Nanobody substitutions against an ATP cone protein

A helical methionine, its greasy side chain flanked by charged neighbours, sits at the centre of this site on the ATP cone domain-containing protein from Thiolapillus sp. Every structure and binding outcome here comes from computation, not from experiment.

Target sequence: MKTIKRNGQVVEFDATKIEDAVKNCILDAEGLKAPGTTVDAANNSRIHEIARRITTLVVDTLKRRDRENVHIEDIQDQVELALMREGHHQYARA

Starting nanobody sequence: QVQLVESGGGSVQAGGSLRLSCAASGVTESLTLMGWFRQAPGKQREFVAAIRRDSGNTYYADSVKGRFTITRDNAKNTMYLQMDSLKPEDTAVYYCNALSFKDLKLLGNYWGQGTQVTVSS

The predicted pose of the binder on its target:
Amino acid sequence: MKTIKRNGQVVEFDATKIEDAVKNCILDAEGLKAPGTTVDAANNSRIHEIARRITTLVVDTLKRRDRENVHIEDIQDQVELALMREGHHQYARA
Amino acid sequence: QVQLVESGGGSVQAGGSLRLSCAASGVTESLTLMGWFRQAPGKQREFVAAIRRDSGNTYYADSVKGRFTITRDNAKNTMYLQMDSLKPEDTAVYYCNALSFKDLKLLGNYWGQGTQVTVSS
């Protein structure tokens, strides 16, 4: 499975980039990226676990479509959907 | 800020239909993904359906596929959930949820107050 970037370039599919993007999104939403902020071991472990779960859900969803190539925008849509489904109780304050 | 107001809840016999509405007001142009969750007594809140504001792509929980249809009216900033072939297990408080994303950054997460749906045997 390969990724089609917005400029049409085809690159290898890289699930680690998905996981990193999800981790950064959680850190931003929880205010853990501010300068001078230290992420303790419990929060770091929780964030990695959520990011792995979301990445697995996204990868599995894209594989079920049985497509050799996926557009980067479809990956982003699936990440955002997974964040909605998993984040209803975790990373957003109302 | 964005406010969400649900409507359309009520009581219905099994096999019946209801249509829920979620009206968004405020700074709504940044919303990217809207959806419905539900919470039955004694259970955790669960995902029901979602729709992307721009593309109109829809997503459903397996338990509601083929029975529920999510749609949108961007001009009215309103999302709908048509619920057909209702079952007693669909009884819950239904919550509207809307998210604002930009480049995988979560900028906003908004919830409505909920609307009760009761399906009698």
């Amino acid at each position: 499975m390969k990724t089609i970037k917005r400029n049409g370039q085809v690159v290898e599919f890289d699930a680690t980039k998905i996981e990193d993007a999800v981790k950064n999104c959680i850190l931003d939403a929880e205010g853990l990226k501010a300068p001078g902020t230290t992420v303790d071991a419990a929060n770091n472990s929780r964030i990695h676990e959520i990011a792995r779960r979301i990445t697995t859900l996204v990868v599995d969803t894209l594989k079920r479509r049985d497509r050799e190539n996926v557009h980067i925008e479809d990956i982003q849509d699936q990440v955002e959907l997974a964040l909605m489904r998993e984040g209803h109780h975790q990373y957003a304050r109302a | 800020q964005v406010q969400l107001v649900e409507s359309g809840g009520g009581s219905v016999q099994a096999g019946g239909s209801l249509r829920l509405s979620c009206a968004a007001s405020g700074v709504t142009e940044s919303l990217t993904l809207m959806g419905w969750f539900r919470q039955a007594p004694g259970k955790q809140r669960e995902f029901v359906a979602a729709i992307r504001r721009d593309s109109g792509n829809t997503y459903y929980a397996d338990s509601v596929k083929g029975r529920f249809t999510i749609t949108r009216d961007n001009a009215k900033n309103t999302m709908y959930l048509q619920m057909d072939s209702l079952k007693p297990e669909d009884t819950a408080v239904y919550y509207c949820n809307a998210l604002s994303f930009k480049d995988l950054k979560l900028l906003g997460n908004y919830w409505g107050q909920g609307t009760q749906v009761t399906v009698s045997s």

That methionine is target Met84, surrounded by binder Leu33, Phe37, Asn97 and Leu99. Nearby, binder Arg52 forms salt bridges with target Asp77 and Glu80. Numbering is sequential along each chain, not an antibody scheme. All substitutions are in the binder, and each round is compared with the parent, the best design so far.

Round 1 makes Leu33→Val in CDR1 and Lys105→Asp in CDR3. Leu33 rests against target Glu80, Leu81 and Met84, while Lys105 grazes target Cys25. Computed binding falls sharply, and the starting design stays the parent. The variant has no reliable pose, so any reason is an inference, but valine may be too short to reach the helix, and the charge reversal could also matter.

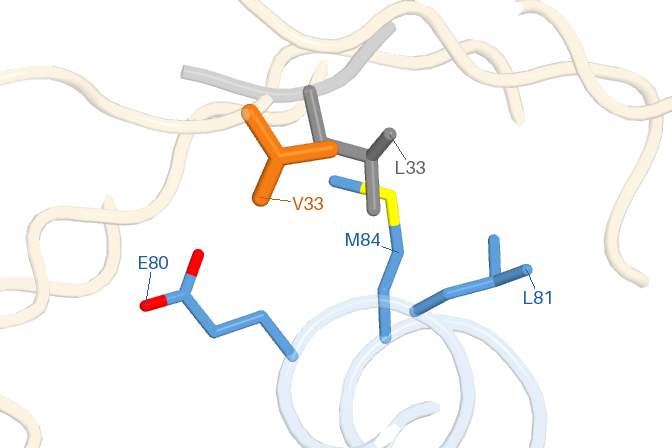
Leu33→Val beside target Glu80, Leu81 and Met84, with the old side chain gray, the new one orange and target residues blue. Dashes in these pictures mark polar contacts in a single prediction; the description keeps to bonds found in a majority of the models.

Round 2 pairs Leu99→Tyr with Phe101→Leu in CDR3. Leu99 touches target Met84, and Phe101 lies across target Glu80 and Leu83. The pair is predicted to be strongly deleterious and is dropped. The binder cannot be placed with confidence. Tyrosine may push a hydroxyl into a nonpolar patch, while leucine offers less surface than the ring it replaces.

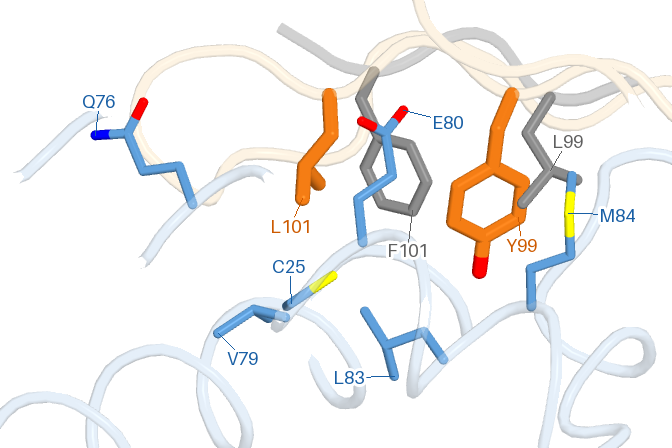
Leu99→Tyr and Phe101→Leu near target Glu80, Leu83 and Met84.

Round 3 tries Leu33→Ser and Phe101→Trp, replacing side chains that together cover target Glu80, Leu81, Leu83 and Met84. Computed binding goes far down, leaving the parent in place. No dependable complex emerges. Serine plausibly gives up hydrophobic contact, and tryptophan may be too bulky for its space.

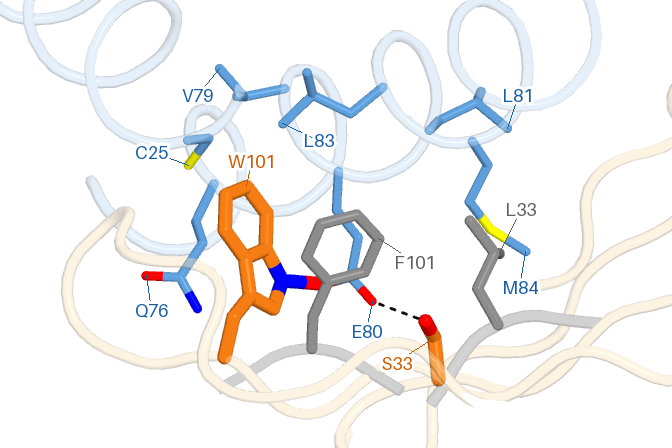
Leu33→Ser and Phe101→Trp with target Glu80, Leu81, Leu83 and Met84.

In round 4, Leu33→Tyr accompanies Asn97→Met at the base of CDR3. Both original residues touch target Met84. The predicted effect is a large loss, and neither is kept. The pose is uncertain, though enlarging both side chains could crowd the target methionine.

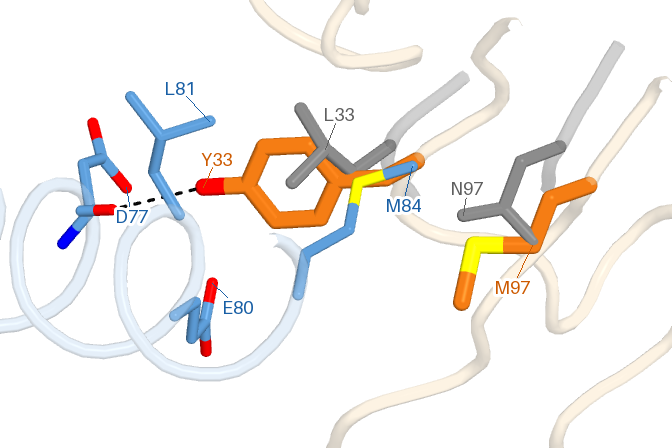
Leu33→Tyr and Asn97→Met near target Glu80, Leu81 and Met84.

Round 5 combines Phe101→Leu, Asp103→Asn and Lys105→Val in CDR3. Phe101 leans on target Glu80 and Leu83, whereas Asp103 and Lys105 only brush target Arg6 and Cys25, respectively. This set is predicted to be highly deleterious and is discarded. Without a trustworthy pose, loss of the ring and loss of the charges both remain possible causes.

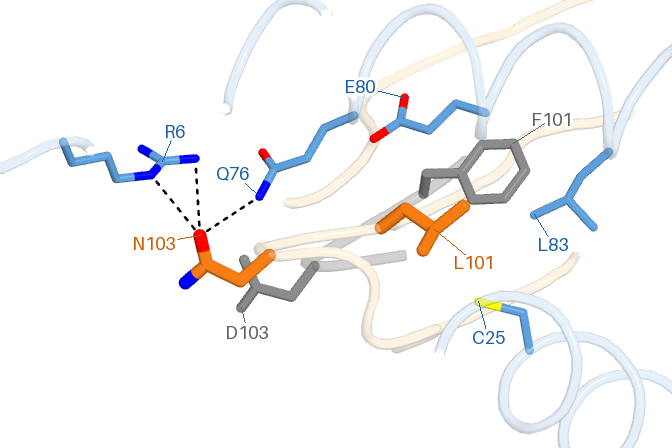
Phe101→Leu and Asp103→Asn with target Arg6, Glu80 and Leu83.

Round 6 makes Leu33→Val along with Leu104→Tyr and Asn109→Leu in CDR3. Leu33 adjoins target Met84, Leu104 nestles among target Ala21, Gln76 and Val79, and Asn109 skims target Ala92. Computed binding drops steeply, so the parent stands. The new contacts are uncertain. Valine at binder position 33 also features in the first round's loss, so the tyrosine cannot be singled out.

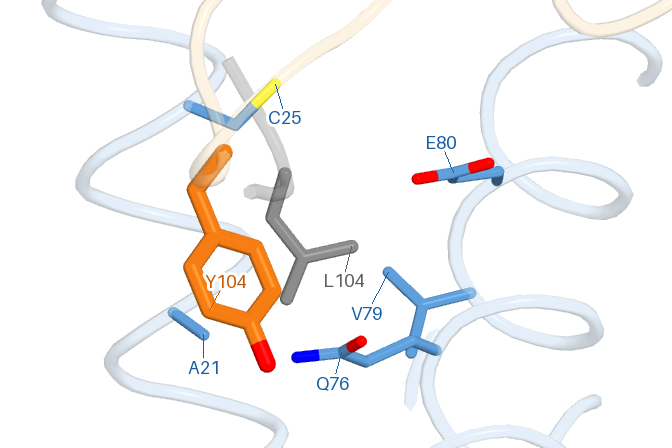
Leu104→Tyr, laid onto the parent's pose, near target Ala21, Gln76 and Val79.

Round 7 brings Tyr59→Asn in CDR2 together with Phe101→Ile and Asn109→Gln. Tyr59 covers target Leu81, Phe101 meets target Glu80 and Leu83, and Asn109 just reaches target Ala92. The combination is predicted to be severely deleterious and is set aside. No pose is convincing, but removing both aromatic rings probably leaves the target's leucines less well covered.

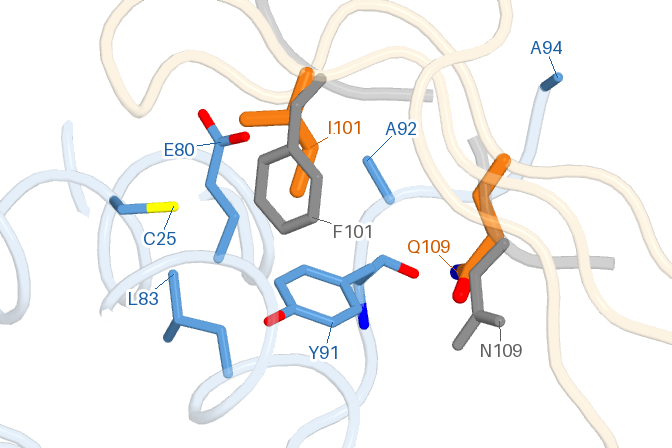
Phe101→Ile and Asn109→Gln with target Glu80, Leu83, Tyr91 and Ala92.

Round 8 tests Leu33→Phe, Lys102→Arg and Asp103→Asn. Leu33 sits on target Glu80, Leu81 and Met84; in CDR3, Lys102 has no lasting partner and Asp103 lightly touches target Arg6. Computed binding goes down heavily, and the parent is unchanged. The complex is poorly defined. Smaller and larger replacements for Leu33 alike accompany losses, suggesting a snug fit, although none is tested alone.

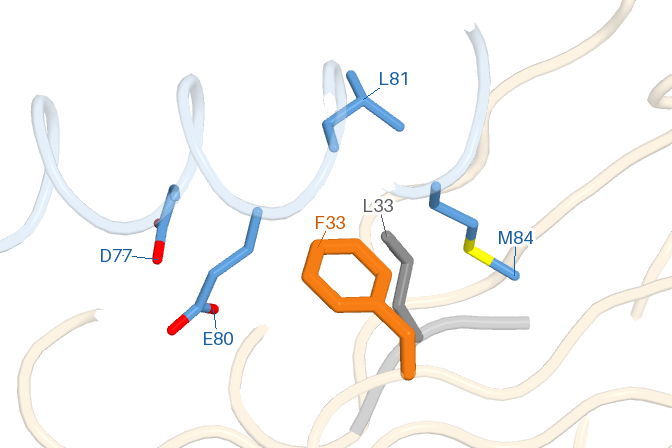
Leu33→Phe beside target Asp77, Glu80, Leu81 and Met84.

Round 9 makes Phe101→Met and Leu104→Phe. The old phenylalanine contacts target Glu80 and Leu83, and the old leucine contacts target Ala21, Gln76 and Val79. The pair is predicted to be roughly neutral and is not adopted. Binder Met101 touches target Gln76 and Glu80 but lets go of Leu83. Binder Phe104 reaches further, to target Ile72 and Ile75, and both it and Asp103 gain backbone hydrogen bonds to target Gln76. Binder Leu106 also settles against target Cys25. Better filling at position 104 may offset poorer coverage at 101.

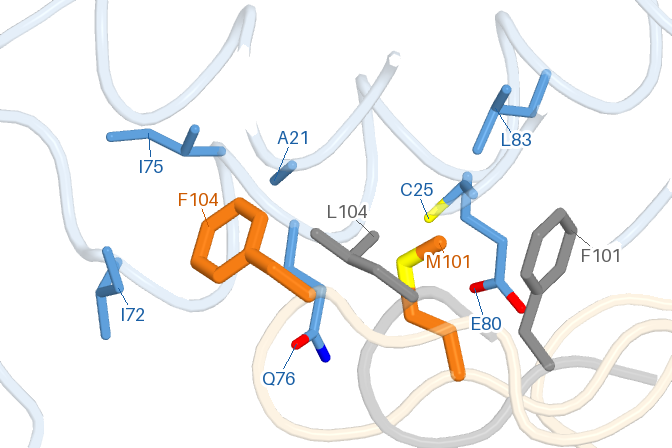
Phe101→Met and Leu104→Phe among target Ala21, Ile72, Ile75, Gln76, Glu80 and Leu83.

Round 10 couples Ser100→Arg with Leu104→Met in CDR3. Ser100 makes no consistent contact, while Leu104 occupies the patch formed by target Ala21, Gln76 and Val79. Computed binding goes up, and this variant becomes the parent. Met104 keeps the same partners and Arg100 finds no regular one, so the contacts do not explain the gain. Flexible methionine might fit the patch more comfortably, or arginine might influence the loop's shape.

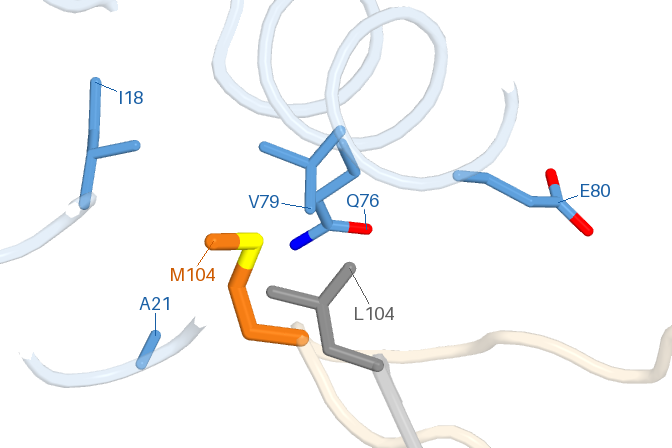
Leu104→Met near target Ala21, Gln76 and Val79.

Round 11 introduces Glu29→Asp in CDR1 with Phe101→Leu and Leu107→Arg in CDR3. In this parent Phe101 spans target Gln76, Val79, Glu80 and Leu83, and the other two lack stable contacts. The set is predicted to be strongly deleterious and goes no further. Leu101 retains only target Glu80, while Asp29 and Arg107 remain unengaged. Added framework contacts with target Leu81, Arg85 and His88 do not compensate. The shrunken footprint at binder position 101 is the likeliest cause, consistent with the earlier variants carrying leucine there.

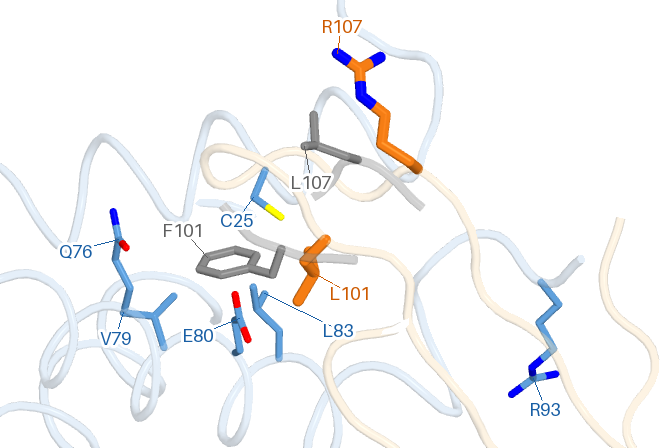
Phe101→Leu and Leu107→Arg with target Gln76, Val79, Glu80, Leu83 and Arg93.

Round 12 makes Asp103→Glu and Leu107→Ile. The parent's Asp103 forms a salt bridge with target Arg6, and Leu107 has no settled partner. Computed binding goes down, and both are left behind. Glu103 loses the bridge and merely grazes target Gln76 and Glu80, while Ile107 brushes target Tyr91. Glutamate preserves the charge, so its extra length may be what misplaces the carboxylate, though the isoleucine could share responsibility for the decline.

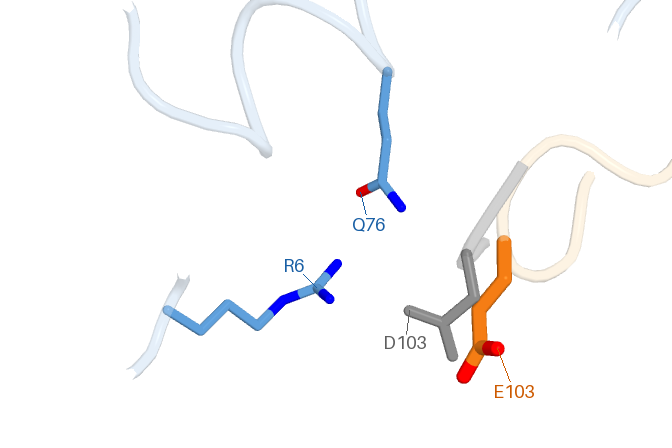
Asp103→Glu beside target Arg6 and Gln76.

In round 13 the substitutions are Leu99→Phe and Met104→Phe. Leu99 touches target Met84, and Met104 touches target Ala21, Gln76 and Val79. Together they are predicted to be beneficial, and both pass into the new parent. Phe99 adds target Leu83, while Phe104 adds target Ile72 and Ile75 and a backbone hydrogen bond to Gln76. Binder Asn97 loses contact with target Met84. The rings probably bury more nonpolar surface, but their contributions cannot be separated. Tyrosine at either position appears only in losing variants, perhaps because of its hydroxyl or the accompanying substitutions.

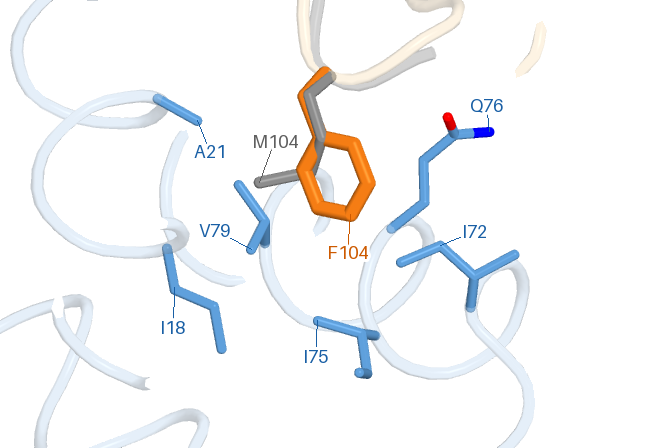
Met104→Phe among target Ala21, Ile72, Ile75, Gln76 and Val79.

Round 14 tries Arg100→Ala and Asn109→Ile, at CDR3 positions with no persistent target contact in this parent. A large fall in computed binding follows, and the parent is retained. Ala100 stays unengaged, and Ile109 lies against target Tyr91. These contacts do not account for the loss; an indirect effect on the loop is possible.

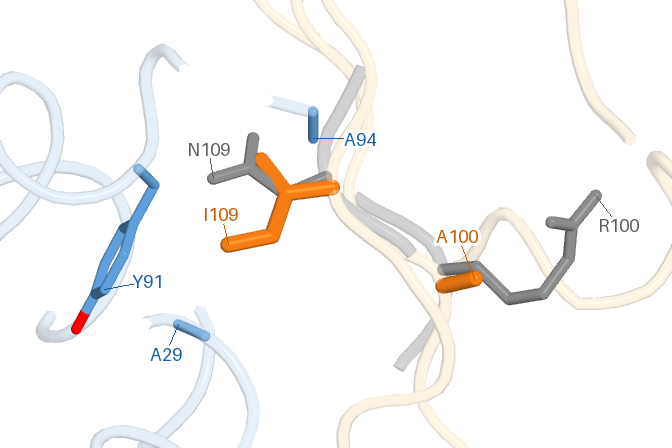
Arg100→Ala and Asn109→Ile with target Ala29, Tyr91 and Ala94.

Round 15 pairs Asp54→Arg in CDR2 with Arg100→Ala. Neither original residue holds on to the target. Computed binding is about unchanged, so the parent stays. The replacements make no regular contacts either. Arg100 therefore seems dispensable in this setting, although the new arginine could be compensating for its charge.

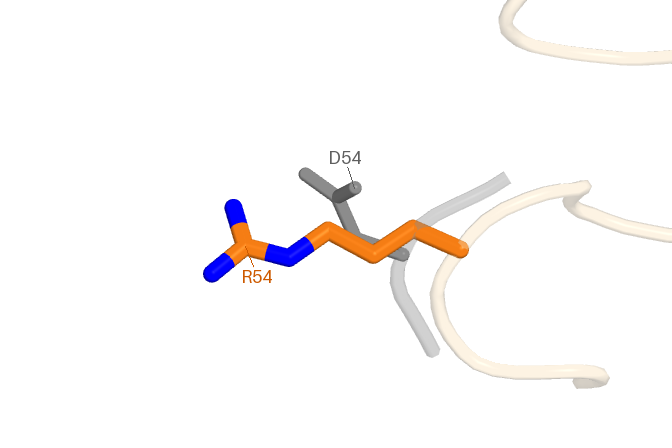
Asp54→Arg, with no target residue close enough to draw.

Round 16 combines Asp54→Arg and Asn57→Thr in CDR2 with Asn109→Ile. None of the old side chains engages the target consistently. The set is predicted to be beneficial and is carried forward. Arg54 and Thr57 have no firm partners, but Ile109 fits against target Ala29 and Tyr91. Binder Phe99 also reaches that tyrosine, and framework Trp111 hydrogen bonds to its backbone. Closer packing here may explain the gain. However, Ile109 also appears in the large loss of round 14, so any benefit seems to depend on context, perhaps on keeping Arg100 or on the CDR2 changes.

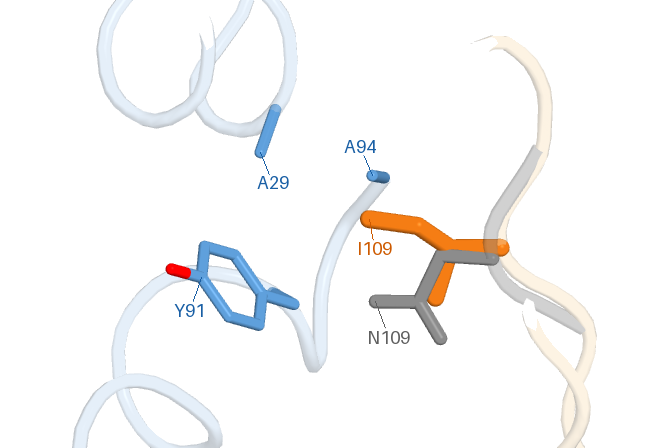
Asn109→Ile near target Ala29, Tyr91 and Ala94.

The round 16 design is the best overall, with a confidently modelled interface and computed binding far above that of the start. It carries Asp54→Arg, Asn57→Thr, Leu99→Phe, Ser100→Arg, Leu104→Phe and Asn109→Ile.

Final sequence: QVQLVESGGGSVQAGGSLRLSCAASGVTESLTLMGWFRQAPGKQREFVAAIRRRSGTTYYADSVKGRFTITRDNAKNTMYLQMDSLKPEDTAVYYCNAFRFKDFKLLGIYWGQGTQVTVSS

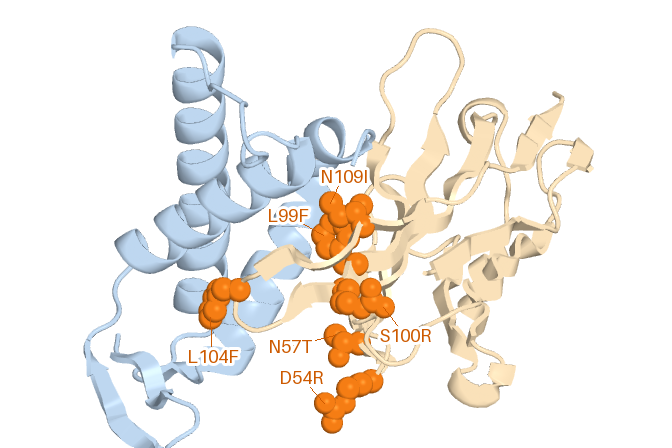
The final complex, with the target pale blue, the binder pale orange and side chains that differ from the start as orange spheres.

The predictions favor broad hydrophobic coverage of the helix bearing target Met84, supplied by binder Leu33, Phe37, Tyr59, Phe99 and Phe101. They also favor phenylalanine at binder position 104, reaching target Ile72 and Ile75, and, in a suitable background, isoleucine at 109 against target Ala29 and Tyr91. Charged pairs border this surface: binder Arg52, never varied, meets target Asp77 and Glu80, and the short acid of binder Asp103 meets target Arg6.

In the binder, the predictions argue against shrinking or enlarging Leu33, exchanging Phe101 for leucine, isoleucine or tryptophan, and lengthening or neutralizing Asp103. Because every round changes several residues, these preferences are inferred from combinations. The favored pattern keeps those central side chains intact and extends nonpolar contact outward from them.